# Exploring an antibody interface with a bacterial nucleotidyltransferase domain

The target is a bacterial polymerase beta nucleotidyltransferase domain-containing protein: MKNIEDLKRFLISTFPEEEIILFGSRARGDASQHSDIDVAIRGKEKLKRALAEARFVIEESRLPYKVDLVDLSQAPYLETVIEKEGVVWH

The starting binder is an antibody Fv: VH: QVQLVQSGAEVKKPGASVKVSCKASGYDFEEDRSHWVRQAPGQGLEWMGNIYLEFDVANYAEKFKNRVTMTRDTSISTAYMELSRLRSDDTAVYYCARSRNILILDYWGQGTLVTVSS VL: DIVMTQSPLSLPVTPGEPASISCRSSQNSDDDDGYNNVEWYLQKPGQSPQLLIYKDSERASGVPDRFSGSGSGTDFTLKISRVEAEDVGVYYCFQSLDMKYTFGQGTKVEIK

Co-folded model of the target and the binder:
């Protein structure tokens, strides 16, 4: 996995039934070259196992960005941020 | 139509290696994961590992971690499992299986019998 | 590591009667509401395994509604409401937890 587009494809394959939303500086358009990639996952089900797998693969792929995957059901305070600035990936 | 076609049966001596292939058709090979599962004669299923095909990232069962290598050639839609330092108790049918979701092995190959004997 | 223990290991059944197979995980998890945790596979005689149930309770495509799955915590169950002759084979539960993937030892269902 070399870039953000690879990451997007990977996350869609891992979370096929969930919404995937980019947020933070990259969604706002004010990111630097090395800014973190902040991604929210919204689904009906608990995602602990799928998130663990996704984080493992991202770490082992040596993507040159820090990726923050967030389960929105565990971070409901982010819903206003997602509404304001979220970019839907899936 | 999704199909997984495995390489033919093999007979090996203890200490050798075996490499089993799994050719996929009927779907986009790179977007999925390939799993390897074995079954010794008269025994149950044993998960060996998987590989995330697009990104070449493997996760191995601890039992096999030092003897197994999982690879792929995306140009011919083929996954491989290589098991080294074979022992007689490695005699088994070896299956490949596809998942589009990490927990769902929805299509399976026909199996490859590997016999390890002196 | 995870051990998945199935019960019974052998299950002779009369056609038309119900059957029940238990699977117990050696390791409890915080997601142990049973949700999205266990798959069931059927291996008919001489065949490769086939997916039967996923996410504890969802039937795979083409699986008859006489098959149902349930469970939570460490305890999972597969039920067949009315066994048919085509249901013979070995049933396996399968769990992923902490990047470890484990099959149960199998339950052989056969017509008596």
């Amino acid at each position: 996995m070399k870039n953000i587009e690879d990451l997007k494809r990977f996350l869609i394959s891992t979370f096929p039934e969930e919404e995937i939303i980019l947020f933070g500086s990259r969604a706002r358009g004010d990111a630097s070259q090395h800014s973190d990639i902040d991604v929210a996952i919204r689904g009906k089900e608990k995602l602990k196992r799928a998130l663990a797998e996704a984080r493992f693969v991202i770490e082992e792929s040596r993507l040159p960005y820090k990726v923050d995957l967030v389960d929105l059901s565990q971070a409901p305070y982010l819903e206003t941020v997602i509404e304001k600035e979220g970019v839907v990936w899936h | 139509q999704v199909q997984l076609v495995q390489s033919g049966a093999e007979v090996k001596k203890p200490g050798a290696s075996v490499k089993v292939s799994c050719k996929a058709s009927g779907y986009d090979f790179e977007e999925d994961r390939s799993h390897w599962v074995r079954q010794a004669p008269g025994q149950g299923l044993e998960w060996m590992g998987n590989i995330y095909l697009e990104f070449d990232v493997a996760n191995y069962a601890e039992k096999f971690k030092n003897r197994v290598t999982m690879t792929r050639d995306t140009s011919i839609s083929t996954a491989y499992m290589e098991l080294s330092r074979l022992r007689s108790d490695d005699t088994a049918v070896y299956y490949c299986a596809r998942s589009r979701n990490i927990l769902i092995l929805d299509y399976w190959g026909q199996g490859t019998l590997v016999t390890v004997s002196s | 590591d995870i051990v998945m223990t199935q019960s019974p290991l052998s299950l002779p059944v009369t056609p038309g009667e119900p059957a029940s197979i238990s699977c117990r995980s050696s390791q409890n998890s915080d997601d142990d509401d049973g949700y999205n945790n266990v798959e069931w596979y059927l291996q008919k005689p001489g065949q490769s395994p086939q997916l039967l149930i996923y996410k504890d309770s969802e039937r795979a495509s083409g699986v008859p509604d006489r098959f149902s799955g349930s469970g939570s915590g460490t305890d999972f169950t597969l039920k067949i409401s009315r066994v048919e002759a085509e249901d013979v084979g070995v049933y396996y539960c399968f769990q992923s937890l902490d990047m470890k993937y484990t099959f149960g030892q199998g339950t052989k269902v056969e017509i008596k």

The site is largely helical. One stretch of the target presents Asp6, Arg9, Phe10, Ser13 and Thr14, and another presents Arg49, Glu53, Phe56 and Val57, so charged and nonpolar side chains lie close together. Numbering runs sequentially along each chain.

All structures and binding changes here are computed, and none is measured. Each variant is compared with the reference, the best design so far.

## 1. Heavy-chain I102M

Q: Ile102, in CDR-H3, packs against the target's Arg49, Ala50 and Glu53. What happens to predicted binding with methionine here?

A: It is roughly unchanged. Met102 only grazes the target's Lys46, Arg49 and Ala50, while heavy-chain Asn101 gains contact with target Pro16. Snug packing at 102 seems dispensable.

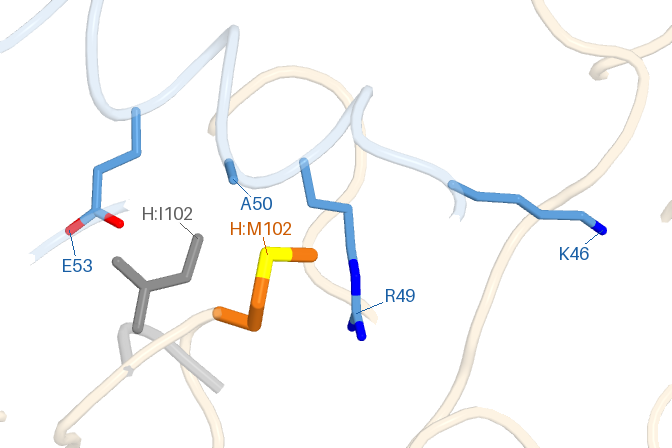
Heavy-chain I102M near Lys46, Arg49, Ala50 and Glu53, with the old side chain gray, the new one orange and target residues blue. Here and below, any dashes link polar atoms that lie close in one sampled model; the text follows the consensus of the predictions, so the two can differ.

## 2. Heavy-chain E54D

Q: Glu54, in CDR-H2, forms a salt bridge with the target's Arg9 but sits near the like-charged Asp6. What is the predicted effect of shortening it to aspartate?

A: Neutral. Asp54 keeps the bridge and no longer crowds Asp6, which suggests that relieving this repulsion is not enough to matter.

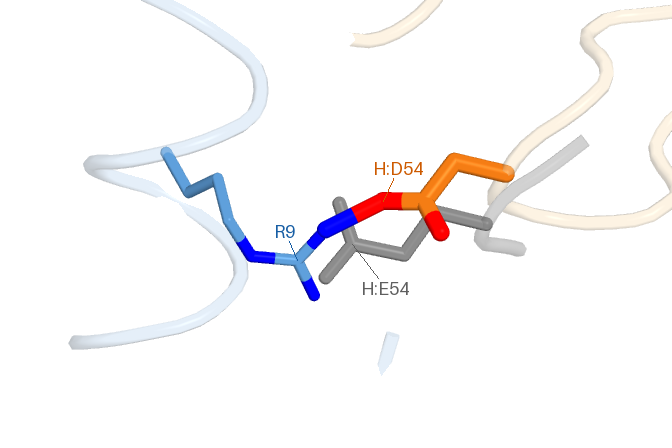
Heavy-chain E54D beside target Arg9.

## 3. Heavy-chain E54I

Q: Isoleucine now replaces the same Glu54, between the target's Arg9 and Asp6. Which way does predicted binding move?

A: Sharply upward, and this variant becomes the reference. Ile54 packs against the target's Asp6, Arg9 and Phe10, while heavy-chain Glu30 picks up a salt bridge to Arg9. The aromatic ring and the carbon stems of the charged residues probably suit a nonpolar partner better than either acid.

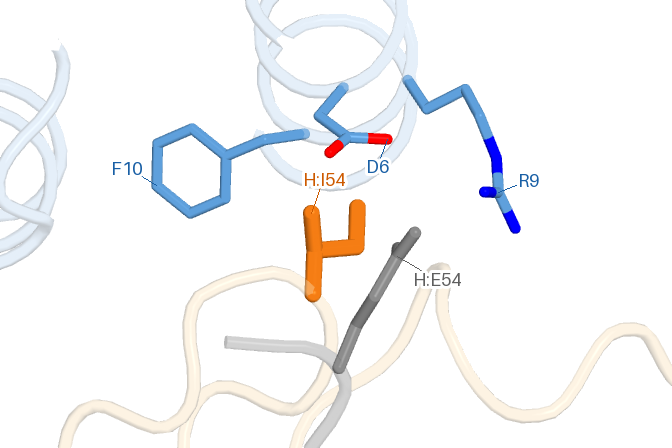
Heavy-chain E54I with target Asp6, Arg9 and Phe10.

## 4. Light-chain L97I

Q: Leu97, in CDR-L3, has no lasting contact with the target. Does isoleucine improve predicted binding, or is it a liability?

A: Neither. Ile97 just brushes the target's Arg49, probably too lightly for its different branching to count.

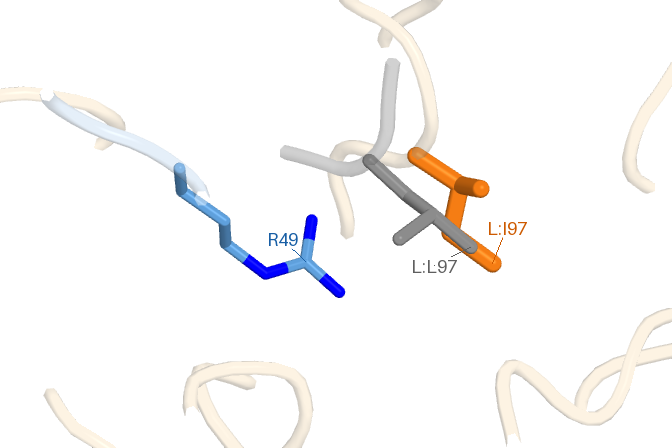
Light-chain L97I near target Arg49.

## 5. Heavy-chain E31P

Q: Glu31, in CDR-H1, forms a salt bridge with the target's Arg9 and a backbone hydrogen bond to Ser13. Does the proline variant lose predicted affinity?

A: No, it gains affinity in the model and becomes the reference. Pro31 packs against Arg9 and keeps the backbone bond. Heavy-chain Asp32 adds a hydrogen bond to Ser13, and light-chain Asp33 meets the target's Lys46. Proline restricts the backbone, so it may hold the loop in a shape that fits this helix.

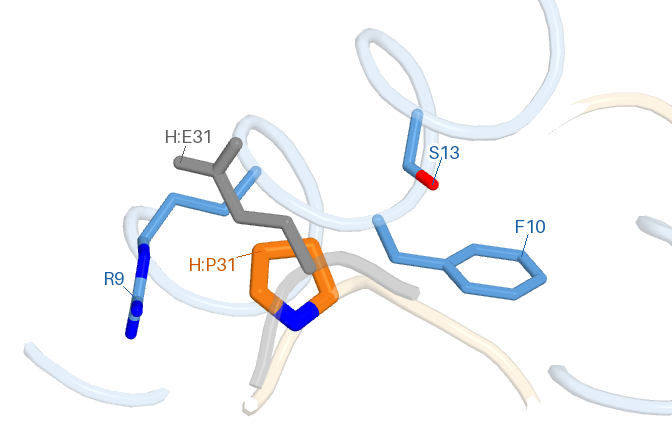
Heavy-chain E31P with target Arg9, Phe10 and Ser13.

## 6. Heavy-chain I102V

Q: Ile102 rests against the target's Arg49, Ala50 and Glu53. Would the smaller valine hurt how the binder sticks?

A: No real effect is predicted. Val102 keeps only the Ala50 contact, while heavy-chain Arg33 gains a hydrogen bond to target Ser13. As with methionine, reduced packing here seems affordable.

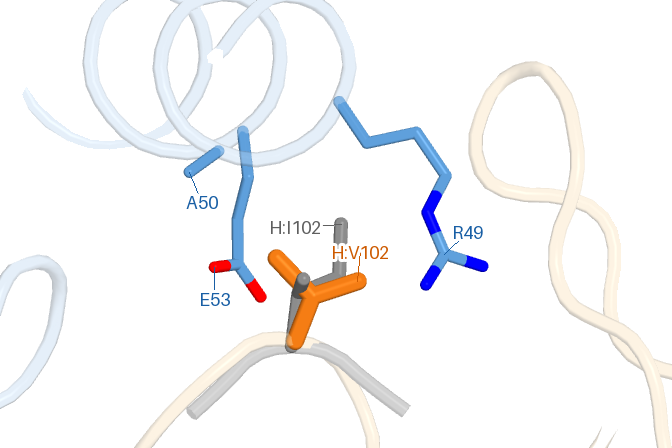
Heavy-chain I102V with target Arg49, Ala50 and Glu53.

## 7. Heavy-chain Y52R

Q: Tyr52, in CDR-H2, hydrogen-bonds to the target's Glu53 and packs against it and Val57. What happens to binding if we go with arginine?

A: It is predicted to get much weaker. The modelled arrangement is too uncertain to describe new contacts. Arginine could in principle pair with Glu53, but a flexible, charged chain may be a poor replacement for a ring beside Val57.

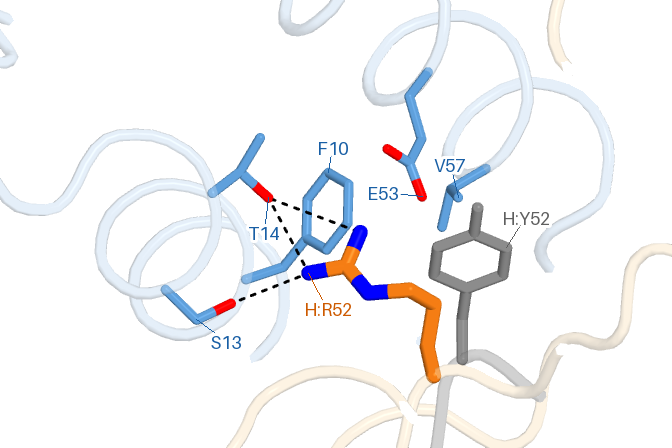
Heavy-chain Y52R with target Phe10, Ser13, Thr14, Glu53 and Val57.

## 8. Light-chain N37S

Q: Asn37, in CDR-L1, only skims the target's Arg49. What is serine's predicted effect?

A: Neutral. Ser37 makes no consistent contact, and light-chain Lys55 loses a salt bridge to target Glu45. Both interactions appear to contribute little.

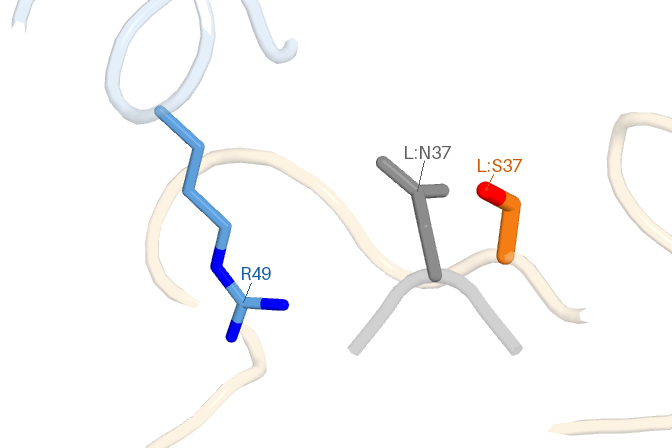
Light-chain N37S near target Arg49.

## 9. Light-chain Y35D

Q: Tyr35, in CDR-L1, lightly touches the target's Lys46 and Arg49. In which direction does aspartate shift predicted binding?

A: There is no clear shift, so the reference stands. Asp35 packs against both residues and makes a salt bridge and a backbone hydrogen bond with Arg49, while light-chain Lys55 loses its bridge to target Glu45. The charges match, but exposed ion pairs must compete with water, which may limit their value.

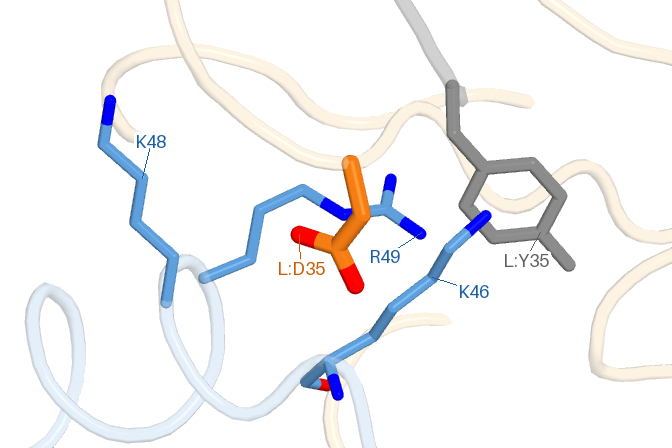
Light-chain Y35D with target Lys46, Lys48 and Arg49.

## 10. Light-chain D56V

Q: Asp56, in CDR-L2, makes no regular contact with the target. Is valine expected to be an improvement or a liability?

A: Neither. Val56 also stays clear of the target, which probably explains why removing the charge matters so little.

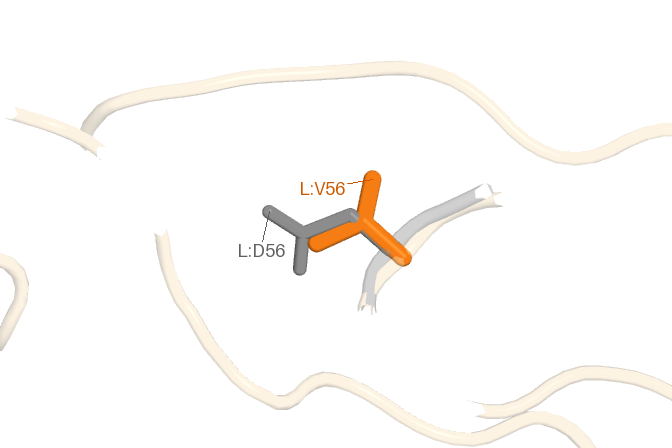
Light-chain D56V, with no target residue close enough to be drawn.

## 11. Heavy-chain Y52M

Q: Tyr52 packs against the target's Val57 and Glu53 and hydrogen-bonds to the latter. Does the methionine variant lose affinity?

A: Yes, a large loss is predicted. Met52 contacts the target's Phe10 instead. Heavy-chain Asp28, Asp32 and Ile54 also lose their links to target Arg9, Ser13 and Asp6, respectively. Since arginine fares badly too, this spot probably needs tyrosine's combination of a rigid ring and a hydroxyl.

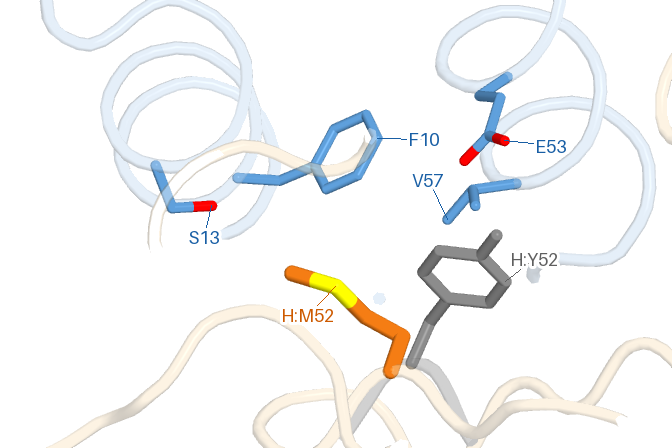
Heavy-chain Y52M with target Phe10, Ser13, Glu53 and Val57.

## 12. Light-chain L97Y

Q: In the current reference, Leu97 grazes the target's Arg49. Would tyrosine hurt binding?

A: No, the model shows essentially no effect. Tyr97 makes the same faint contact, so this position seems too peripheral to use a larger side chain.

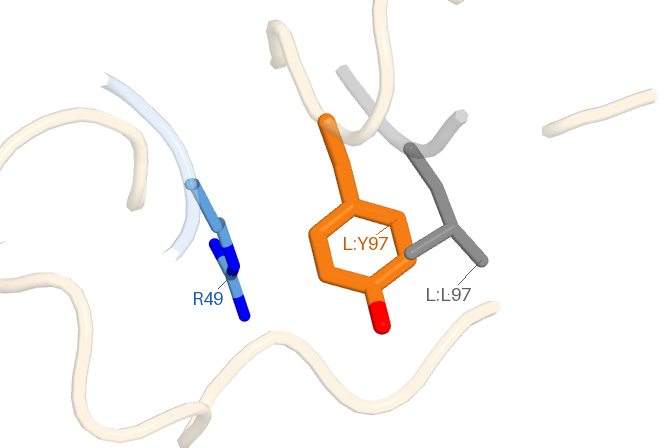
Light-chain L97Y near target Arg49.

## 13. Heavy-chain N101G / light-chain Y35D

Q: Heavy-chain Asn101, in CDR-H3, brushes the target's Ser13, Thr14 and Pro16, while light-chain Tyr35 brushes Lys46 and Arg49. What happens to predicted binding with glycine and aspartate, respectively?

A: It improves, and both substitutions enter the reference. Gly101 forms a backbone-to-backbone hydrogen bond with Ser13, heavy-chain Arg33 also bonds to Ser13, and Asp35 packs against Lys46. Glycine may let the loop approach more closely. Y35D alone is neutral against the same reference, which points to N101G or the combination, but N101G is not tested alone.

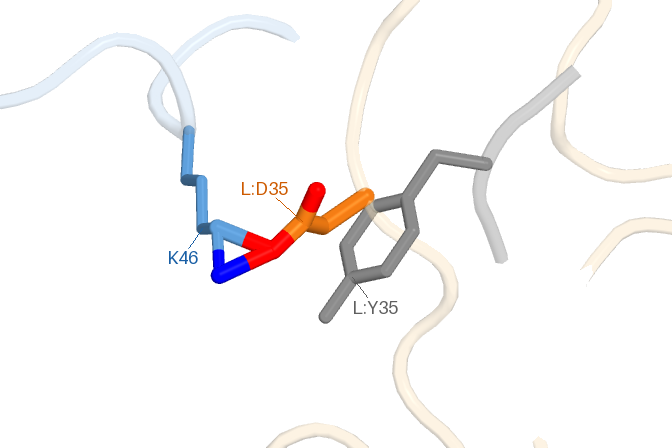
The light-chain Y35D substitution beside target Lys46.

## 14. Light-chain N36L

Q: Asn36, in CDR-L1, has a glancing contact with the target's Arg49. What is leucine's predicted effect?

A: Neutral. Leu36 touches Arg49 just as lightly, so it probably buries little of its nonpolar surface.

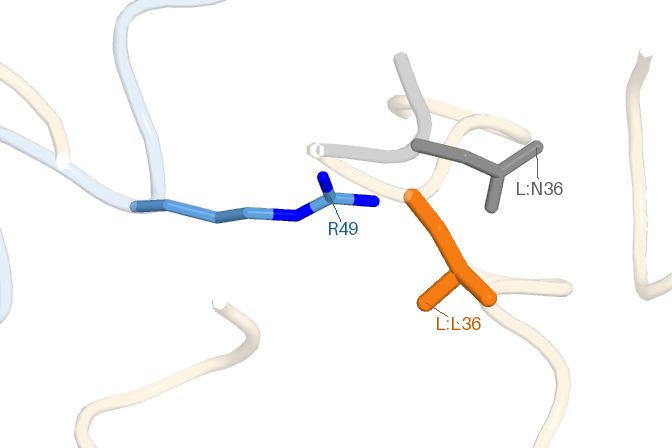
Light-chain N36L near target Arg49.

## 15. Heavy-chain D28E

Q: Asp28, in CDR-H1, forms a salt bridge with the target's Arg9. Which way does the longer glutamate move predicted binding?

A: Neither way. Glu28 keeps the bridge, suggesting that either acid can reach this flexible partner.

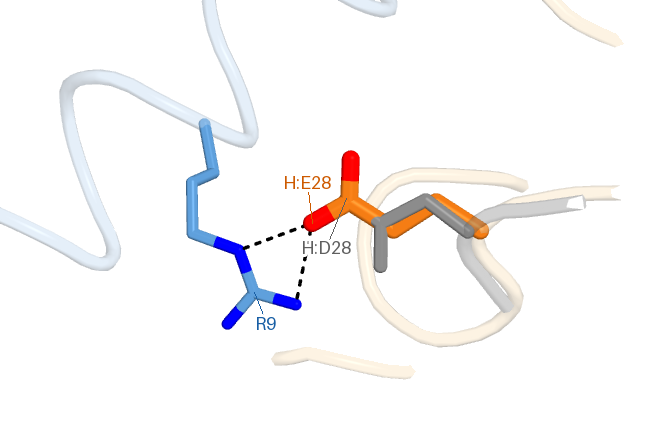
Heavy-chain D28E beside target Arg9.

## 16. Light-chain N37S

Q: Asn37 now packs against the target's Arg49. In this setting, does serine improve predicted binding, or is it a liability?

A: Again, neither. Ser37 keeps only a faint contact with Arg49, so the fuller packing seems to be worth little.

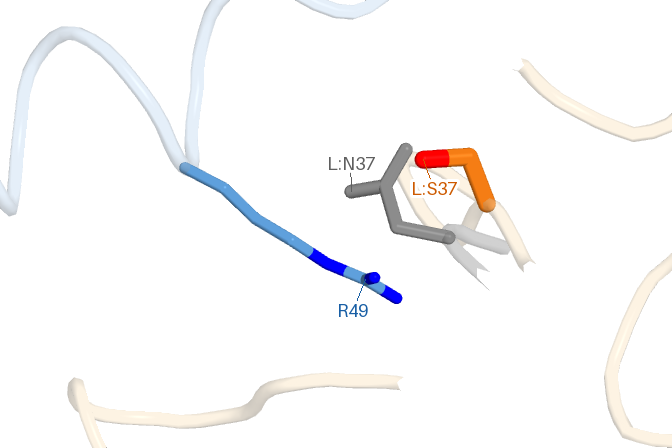
Light-chain N37S near target Arg49.

## 17. Heavy-chain D32E

Q: Asp32, in CDR-H1, hydrogen-bonds to the target's Ser13. Does the glutamate variant lose affinity?

A: No, predicted affinity is preserved. Glu32 keeps the bond, apparently accommodating its extra length, although light-chain Asp35 loses contact with target Lys46.

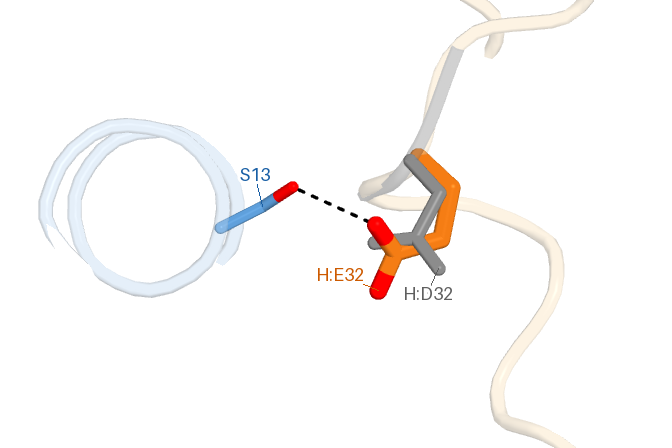
Heavy-chain D32E beside target Ser13.

## The final design and what the target favors

The best design is variant 13, which carries heavy-chain E31P/E54I/N101G and light-chain Y35D: VH: QVQLVQSGAEVKKPGASVKVSCKASGYDFEPDRSHWVRQAPGQGLEWMGNIYLIFDVANYAEKFKNRVTMTRDTSISTAYMELSRLRSDDTAVYYCARSRGILILDYWGQGTLVTVSS VL: DIVMTQSPLSLPVTPGEPASISCRSSQNSDDDDGDNNVEWYLQKPGQSPQLLIYKDSERASGVPDRFSGSGSGTDFTLKISRVEAEDVGVYYCFQSLDMKYTFGQGTKVEIK

Its interface is modelled with confidence, and it is predicted to bind far better than the starting Fv.

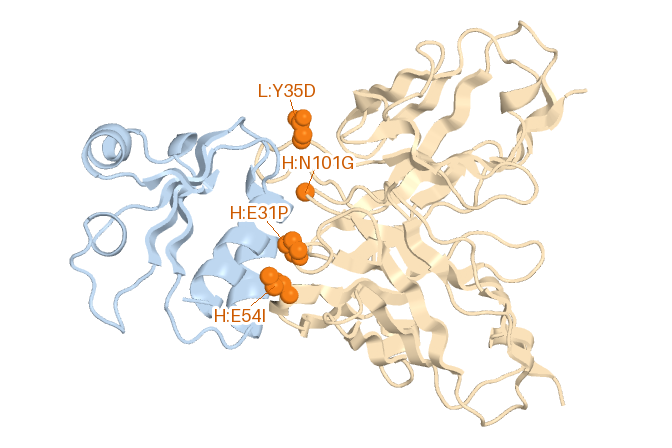
The final complex, with the target pale blue, the binder pale orange and side chains that differ from the start shown as orange spheres.

The predictions favor an interface led by the heavy chain. They call for tyrosine at 52, against the target's Glu53 and Val57, and nonpolar isoleucine at 54, against Asp6, Arg9 and Phe10. Proline at 31 suits the helix at Arg9 and Ser13. Glycine at 101, as tested alongside light-chain Asp35, offers a backbone bond to Ser13, and either acid serves at heavy-chain 28 and 32.

Other modelled contacts are untested by substitution. Heavy-chain Glu30 and Arg33 pair with the target's Arg9 and Glu53, while heavy-chain Phe55 and Val57 and light-chain Met99 supply nonpolar packing.

The predictions argue against replacing heavy-chain Tyr52 with arginine or methionine, and against keeping an acid at heavy-chain 54 for its salt bridge. Single substitutions around the target's Lys46 and Arg49 bring no clear predicted gain, even when they add contacts.